# An antibody Fv against a helical face of a monooxygenase

A glutamate on a target helix, met by a histidine and a leucine of the antibody, lay at the middle of this site. The target was an antibiotic biosynthesis monooxygenase from Alteromonadaceae. All structures and binding changes described here were predicted by computation, not observed.

Target sequence: MYIVTVKFLINEGQMQAFMPAMLKQAEDSLSNEEACTVFDVAVSENNPNLVFLYEIYNSKADFEYHLETEHFKTFSDRVGPLVADKQVECFHLQK

Starting Fv: VH: QVQLVESGGGVVQPGRSLRLSCAASGFDFEDHNIHWVRQAPGKGLEWVAVISGGRDRQYSVDSVKGRFTISRDNSKNTLFLQMNSLRAEDTAVYYCAKLGDDPEEMRGLAVWGQGTTVTVSS VL: QSVLTQPPSVSAAPGQKVTISCSGSSSIIDKYDMSWYQQLPGTAPKLLIYDDNKRASGIPDRFSGSKSGTSTTLGITGLQTGDEADYYCGTWDDKKKRRVFGGGTKLTVL

Structure prediction before any mutation:
């Protein structure tokens, strides 16, 4: 199991455009990728412009595939202008 | 050192079979999808096939479907290409390749072997 | 037939700039991230550019990638004789589940 976490810092005033695209990407990943088993989207309790993703794939290779999918490319192109910062961290699940 | 090394090329007659190997080292082999790419003499690059780390996804170019089978042995860090019913147009240098290891974006074939030559001729 | 079209050859003098185009349908070029590869004579391809415009590790900033309309472009400035090679664009076509390359462009440095 491979865990991916993402933090997006959304540009001021852009959350209304970002969140629908983000939720669609979560849905597309879960429905189109058998190997994507968790895709949670959360907003920080202390910063309403900070979005956190918690994603689980069967393996790192399945995350490599995710990054090449049409639905990911559509999402990435749509939200790129809306995002001030993106941080990605990846983990191998141990328990 | 991240490394891919192909072997098993040779000269064969049309209709015969050949099995290529790709030995991987310096990375966790099962974590990566591995591709075969070929290049006919004097021609451009042609993608042949990919197999997922878990072996559950396999895709190939239409011209080799039913003739070529991609596989892997994760316990031996080895990728294979079984080539049956070989034709003259399969003559090429065959490379194995994988995406880069950047955890944020892995979208280019960043690691290539040096290739193995397959010649199909009477 | 290649779905990505490149000029068969380009040439320029040392120190000059050259661009290599890669064109195709908007369902490929506009939709997917483009990569560029350099192949020196007798060697395996080497990744230059990924994600349209990001340089691979160790690639000098005189190599650049860009995208406009249904075309993507590799730019090379300060040409050196060692840049004489074949250059390929490529991407993953997720609709058809295949990786595609352009036909290649031979760069001659005169």
């Amino acid at each position: 199991m491979y865990i991916v976490t993402v933090k997006f810092l959304i540009n001021e005033g852009q959350m209304q455009a970002f969140m629908p695209a983000m939720l669609k990407q979560a849905e597309d990943s879960l429905s189109n990728e058998e190997a994507c088993t968790v895709f949670d989207v959360a907003v920080s309790e202390n910063n309403p412009n900070l979005v956190f993703l918690y994603e689980i794939y069967n393996s790192k290779a399945d995350f490599e595939y995710h990054l090449e999918t049409e639905h990911f490319k559509t999402f990435s192109d749509r939200v790129g202008p809306l995002v001030a910062d993106k941080q990605v961290e990846c983990f191998h699940l141990q328990k | 050192q991240v490394q891919l090394v192909e072997s098993g090329g040779g000269v064969v007659q049309p209709g015969r079979s050949l099995r290529l190997s790709c030995a991987a080292s310096g990375f966790d082999f099962e974590d990566h999808n591995i591709h075969w790419v070929r290049q006919a003499p004097g021609k451009g690059l042609e993608w042949v096939a990919v197999i997922s780390g878990g072996r559950d996804r396999q895709y190939s170019v239409d011209s080799v479907k039913g003739r070529f089978t991609i596989s892997r042995d994760n316990s031996k860090n080895t990728l294979f290409l079984q080539m049956n019913s070989l034709r003259a147009e399969d003559t090429a240098v065959y490379y194995c390749a994988k995406l880069g290891d950047d955890p944020e974006e892995m979208r280019g074939l960043a690691v290539w072997g040096q290739g193995t030559t397959v010649t199909v001729s009477s | 037939q290649s779905v990505l079209t490149q000029p068969p050859s380009v040439s320029a003098a040392p120190g000059q700039k050259v661009t290599i185009s890669c064109s195709g349908s908007s369902s490929i070029i506009d939709k997917y991230d483009m990569s560029w590869y350099q192949q020196l004579p007798g060697t395996a391809p080497k990744l230059l550019i990924y994600d349209d415009n990001k340089r691979a590790s160790g690639i000098p900033d005189r190599f650049s990638g860009s995208k406009s309309g249904t075309s993507t472009t590799l730019g090379i400035t300060g040409l050196q004789t060692g840049d004489e090679a074949d250059y390929y664009c490529g991407t993953w076509d997720d609709k058809k589940k295949r990786r595609v390359f352009g036909g290649g462009t031979k760069l001659t440095v005169l």

Residues were numbered sequentially along each chain. Each mutant was made from, and compared with, the best design so far, called the template.

## 1. Heavy-chain His32 to Val

Predicted affinity following this change was lower. The CDR-H1 histidine had hydrogen-bonded to target Glu64, which a valine side chain cannot do. That loss was a plausible cause, although the mutant could not be placed reliably on the target.

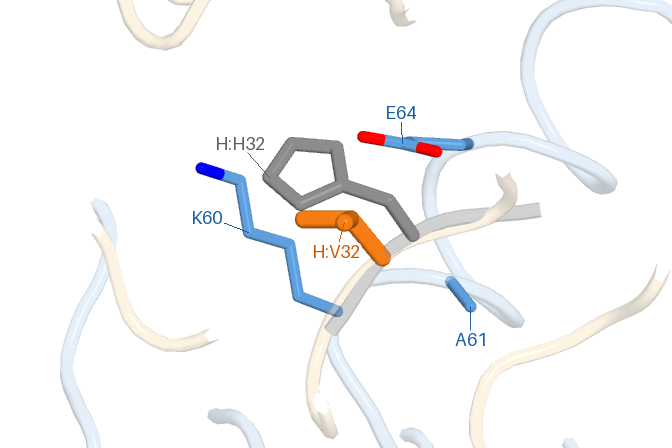
Heavy-chain His32 to Val, with the old side chain gray, the new one orange, and target Lys60, Ala61 and Glu64 blue. Here and below, any dashes link polar atoms that lie close in one sampled model; a bond that most other predictions lack is treated as absent in the text.

## 2. Light-chain Asp33 to Phe

Once phenylalanine was in the sequence, expected affinity was higher, and this mutant became the template. Aspartate had formed a salt bridge with target Lys73 but lay near the like charge of target Asp77. The ring rested against target Phe72 and Lys73, while light-chain Asp52 took over the salt bridge. The change probably added nonpolar contact and relieved repulsion.

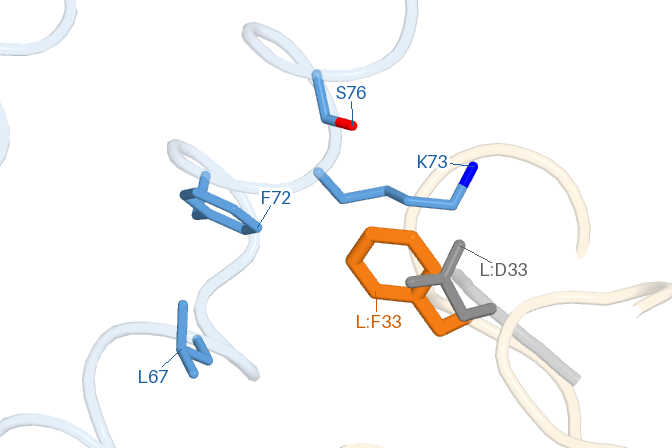
Light-chain Asp33 to Phe, near target Phe72, Lys73 and Ser76.

## 3. Heavy-chain Pro103 to Val and Arg107 to Leu

The modelled effect of these CDR-H3 changes on binding was unfavorable. Proline had touched target Phe63, whereas valine met target Cys90. Leucine lost the arginine's contact with target Leu67, and heavy-chain Glu104 gained one with target Val88. This mutant alone could not separate the two changes.

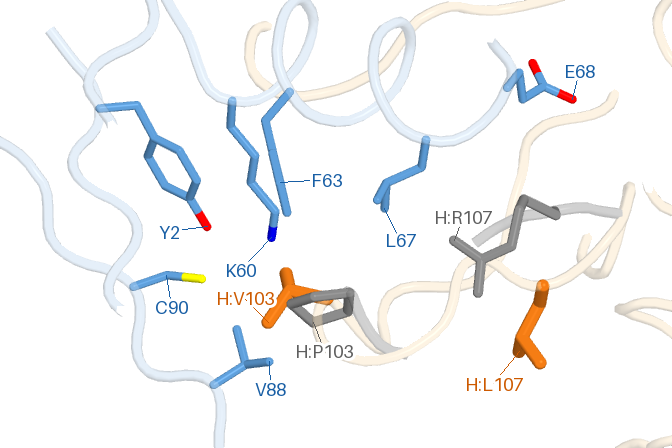
Heavy-chain Pro103 to Val and Arg107 to Leu, with target Phe63, Leu67, Val88 and Cys90.

## 4. Heavy-chain Gly100 to Gln and Asp101 to Arg

With this pair, binding dropped, according to the model. Glycine had grazed target Glu64, and glutamine found no lasting partner. Arginine put a positive charge against target Lys60, which aspartate had only brushed. Heavy-chain Met106 also lost target Glu64 and Leu67, so repulsion or a disturbed loop could have been responsible.

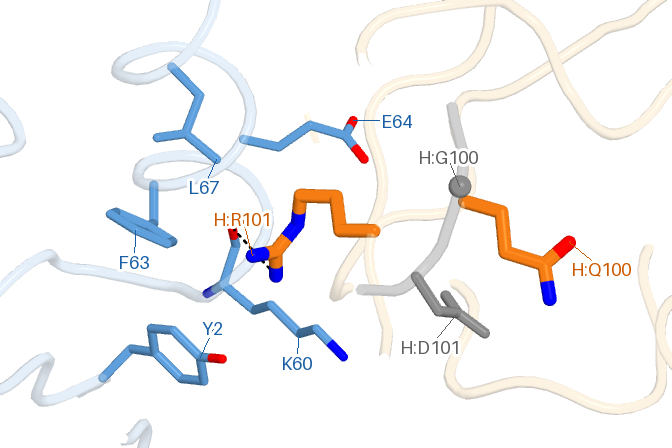
Heavy-chain Gly100 to Gln and Asp101 to Arg, with target Lys60, Glu64 and Leu67.

## 5. Heavy-chain Arg107 to Leu

For this change alone, the computation gave weaker binding. Arginine had lain against target Leu67, while leucine held no consistent contact. Reach apparently mattered more than matching one hydrophobic side chain with another.

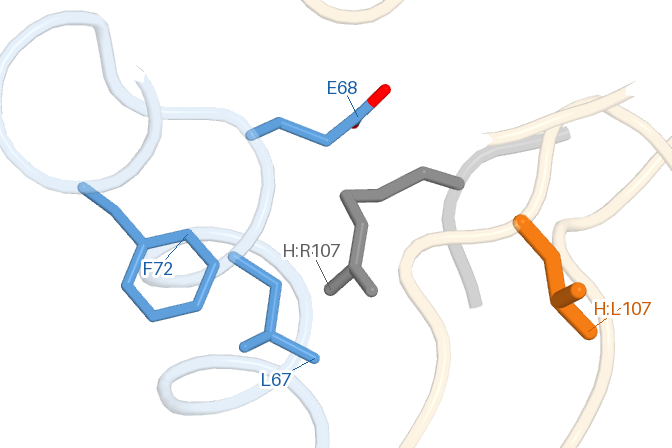
Heavy-chain Arg107 to Leu, near target Leu67, Glu68 and Phe72.

## 6. Heavy-chain Asp31 to Glu and Arg57 to His

This mutant was predicted to bind far less tightly than the template. Glutamate preserved the aspartate's contact with target Lys60 and its backbone hydrogen bond to target Ala61. Histidine lost both the arginine's salt bridge to target Asp62 and its packing against target Tyr65. The contacts implicated histidine, though neither change was tested alone.

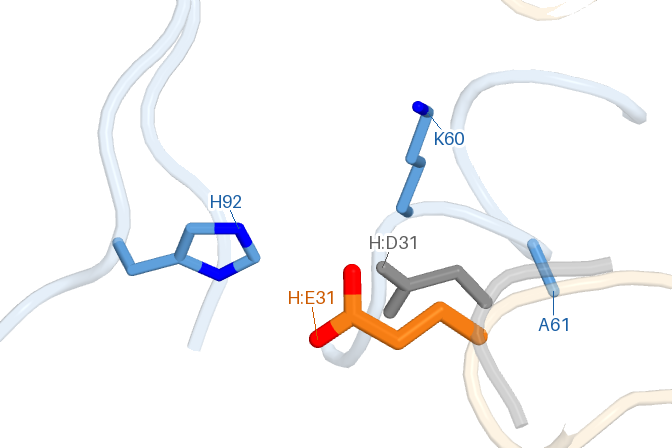
Heavy-chain Asp31 to Glu, near target Lys60, Ala61 and His92.

## 7. Heavy-chain Leu99 to Arg

Computed affinity after this change turned out much lower. Leucine had nestled against target Glu64 and Glu68. Those acids might seem to invite arginine, yet no dependable binding arrangement emerged. The longer side chain may have lacked room.

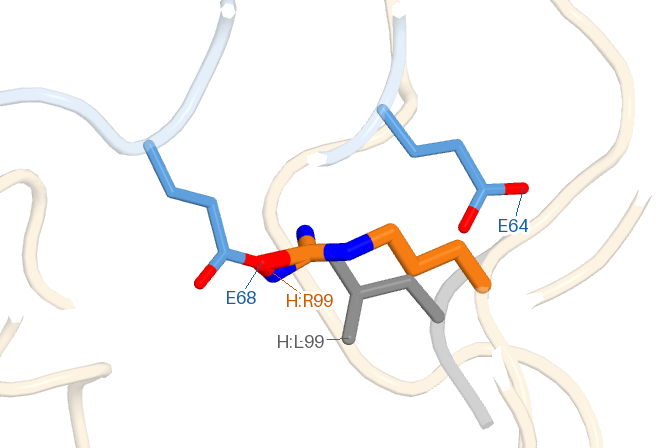
Heavy-chain Leu99 to Arg, with target Glu64 and Glu68.

## 8. Heavy-chain Leu99 to Arg and light-chain Phe33 to Asp

Once both changes were present, expected affinity was far lower, and the bound structure was uncertain. The pair removed the leucine beside target Glu64 and Glu68 and the ring beside target Phe72 and Lys73. The result agreed with mutants 2 and 7, which had favored the template's residue at each position.

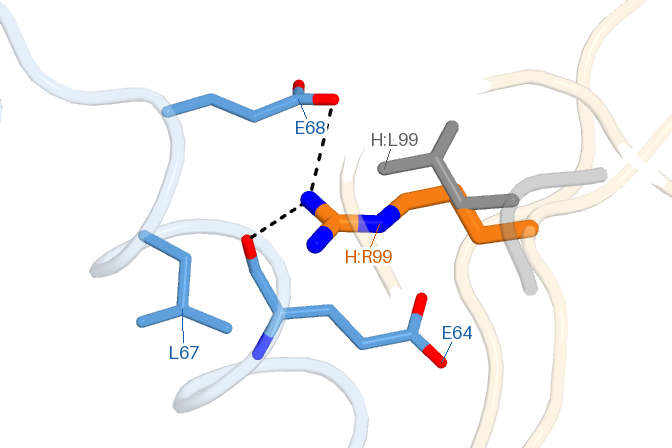
Heavy-chain Leu99 to Arg, with target Glu64, Leu67 and Glu68.

## 9. Heavy-chain Asn33 to Pro

The predicted effect of proline on binding was strongly unfavorable. Asparagine had hydrogen-bonded to the backbone of target Ala61 and engaged target Glu64 through both side chain and backbone. Proline can donate no hydrogen bond, so it probably broke this network, though no trustworthy complex was obtained.

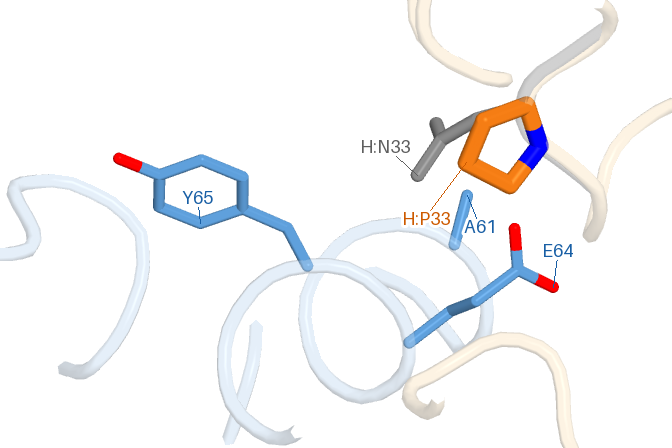
Heavy-chain Asn33 to Pro, laid onto the earlier design's pose, with target Ala61, Glu64 and Tyr65.

## 10. Heavy-chain Arg57 to Tyr and light-chain Lys31 to Glu

With these changes, modelled binding fell sharply. Tyrosine kept the contact with target Tyr65 but gave up the salt bridge to target Asp62. Glutamate turned a salt bridge with target Glu70 into a meeting of like charges. Heavy-chain Met106 also lost packing, leaving several possible causes.

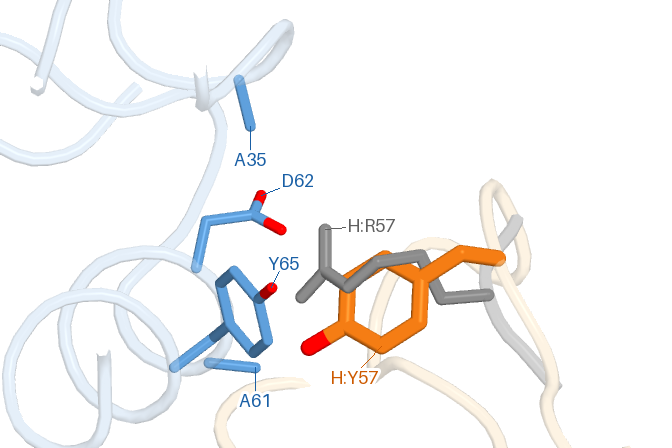
Heavy-chain Arg57 to Tyr, near target Asp62 and Tyr65.

## 11. Light-chain Asp94 to Tyr

For this change, the computation gave much weaker binding. The CDR-L3 aspartate had touched target Thr69 and hydrogen-bonded to target Tyr65 and the backbone of target Glu70. A bulky ring probably could not fit this polar niche, but the mutant's placement remained unresolved.

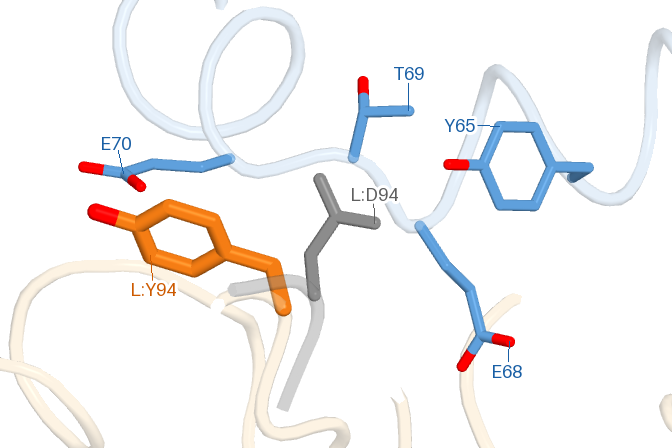
Light-chain Asp94 to Tyr, laid onto the earlier design's pose, with target Tyr65, Thr69 and Glu70.

## 12. Heavy-chain Arg57 to Phe

This mutant was predicted to bind about as tightly as the template, which was retained. Phenylalanine lost the salt bridge to target Asp62 but stayed against target Tyr65, where light-chain Trp92 joined it. Packing could apparently compensate for the charge pair. This cast suspicion on the light-chain glutamate in mutant 10, although tyrosine's hydroxyl might also have mattered.

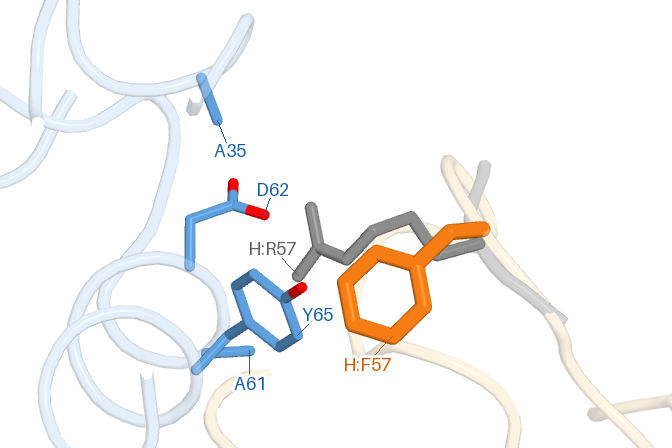
Heavy-chain Arg57 to Phe, near target Asp62 and Tyr65.

## 13. Heavy-chain Pro103 to Val

Predicted affinity following this single change was higher, and valine entered the template. Proline's packing against target Phe63 gave way to glancing contacts with target Phe63, Leu67 and Cys90, which did not clearly explain the gain. Together with mutant 5, the result pointed to heavy-chain Arg107 to Leu as the liability in mutant 3.

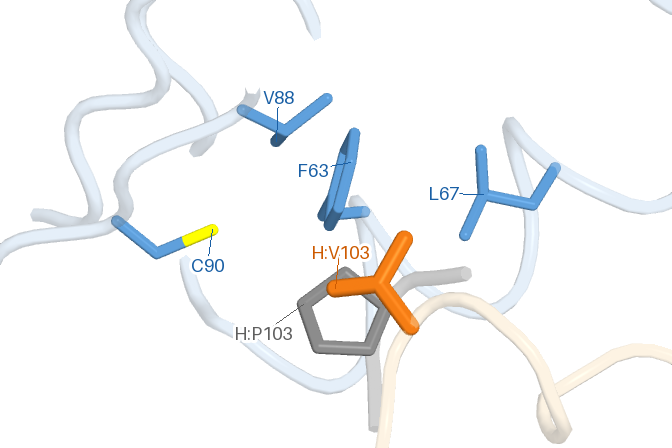
Heavy-chain Pro103 to Val, with target Phe63, Leu67, Val88 and Cys90.

## 14. Heavy-chain Asn33 to His and light-chain Trp92 to His

Once both histidines were in place, expected affinity was far lower. Asparagine had bonded to target Ala61 and Glu64, and tryptophan had leaned on target Glu68. Histidine may have matched neither the amide's geometry nor the indole's breadth. No convincing complex emerged, and the loss could not be assigned to either change.

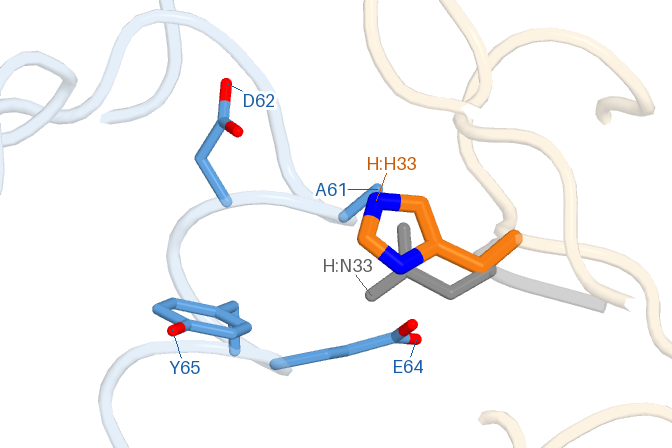
Heavy-chain Asn33 to His, near target Ala61, Glu64 and Tyr65.

## 15. Heavy-chain Asp31 to Trp

The computed effect of tryptophan on binding was markedly unfavorable. It kept the contacts with target Lys60 and Ala61 and added target His92. Despite further gains nearby, heavy-chain Asn33 lost a hydrogen bond to target Glu64, heavy-chain Leu99 left that same residue, and heavy-chain Met106 left target Leu67. Added bulk seemed to unsettle the central contacts.

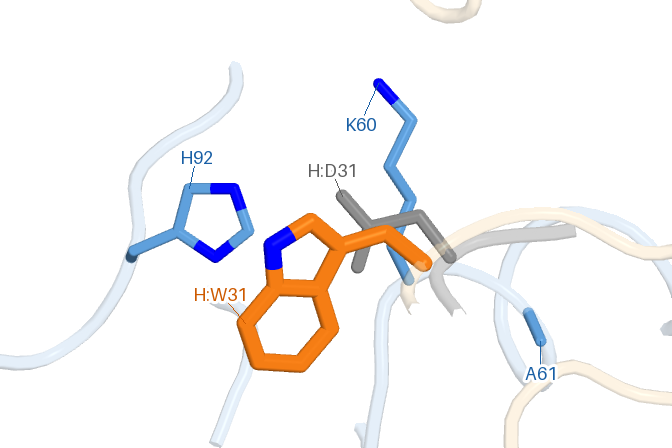
Heavy-chain Asp31 to Trp, near target Lys60, Ala61 and His92.

## 16. Heavy-chain Asp102 to Ser and light-chain Tyr32 to Ser

With both serines, binding rose greatly, according to the model, and both were kept. Aspartate had lacked a stable partner, whereas the heavy-chain serine settled against target Phe63 and Glu64, perhaps because a neutral residue could approach the acid. The light-chain serine gave up tyrosine's contact with target Glu70 and only skimmed target Lys73.

Heavy-chain Val103 now pressed against target Cys90, and heavy-chain Glu105 reached target Leu67 and formed a salt bridge with target Lys86. Heavy-chain Met106 lost target Leu67, and light-chain Lys31 lost its salt bridge. Neither serine could be credited alone.

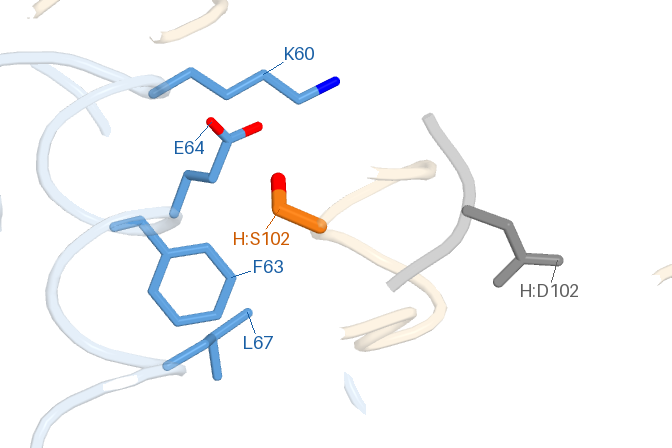
Heavy-chain Asp102 to Ser, with the old binder laid onto the new pose, near target Phe63 and Glu64.

## What the predictions favored

Mutant 16 was the best design, with predicted binding far stronger than at the start. It carried heavy-chain Ser102 and Val103 and light-chain Ser32 and Phe33.

Final Fv: VH: QVQLVESGGGVVQPGRSLRLSCAASGFDFEDHNIHWVRQAPGKGLEWVAVISGGRDRQYSVDSVKGRFTISRDNSKNTLFLQMNSLRAEDTAVYYCAKLGDSVEEMRGLAVWGQGTTVTVSS VL: QSVLTQPPSVSAAPGQKVTISCSGSSSIIDKSFMSWYQQLPGTAPKLLIYDDNKRASGIPDRFSGSKSGTSTTLGITGLQTGDEADYYCGTWDDKKKRRVFGGGTKLTVL

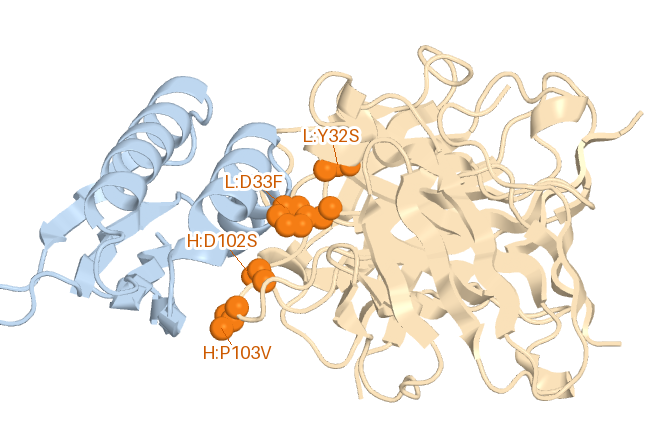
The final complex, with the target pale blue, the binder pale orange, and side chains differing from the start as orange spheres.

The predictions favored hydrogen-bonding side chains at heavy-chain His32 and Asn33 around target Glu64, with nonpolar heavy-chain Leu99 alongside. They also favored the reach of heavy-chain Arg107 toward target Leu67, a compact acceptor at light-chain Asp94, and aromatic light-chain Phe33 against target Phe72 and Lys73. In the heavy chain, position 57 accepted arginine or phenylalanine against target Tyr65, and position 103 preferred valine to proline. The two small, neutral serines were supported only as a pair.

The predictions disfavored extra bulk at heavy-chain positions 31 and 99 and light-chain position 94, as well as mutants that placed like charges beside target Lys60 or Glu70. New contacts at the rim did not appear to repay a loosened hold on target Glu64.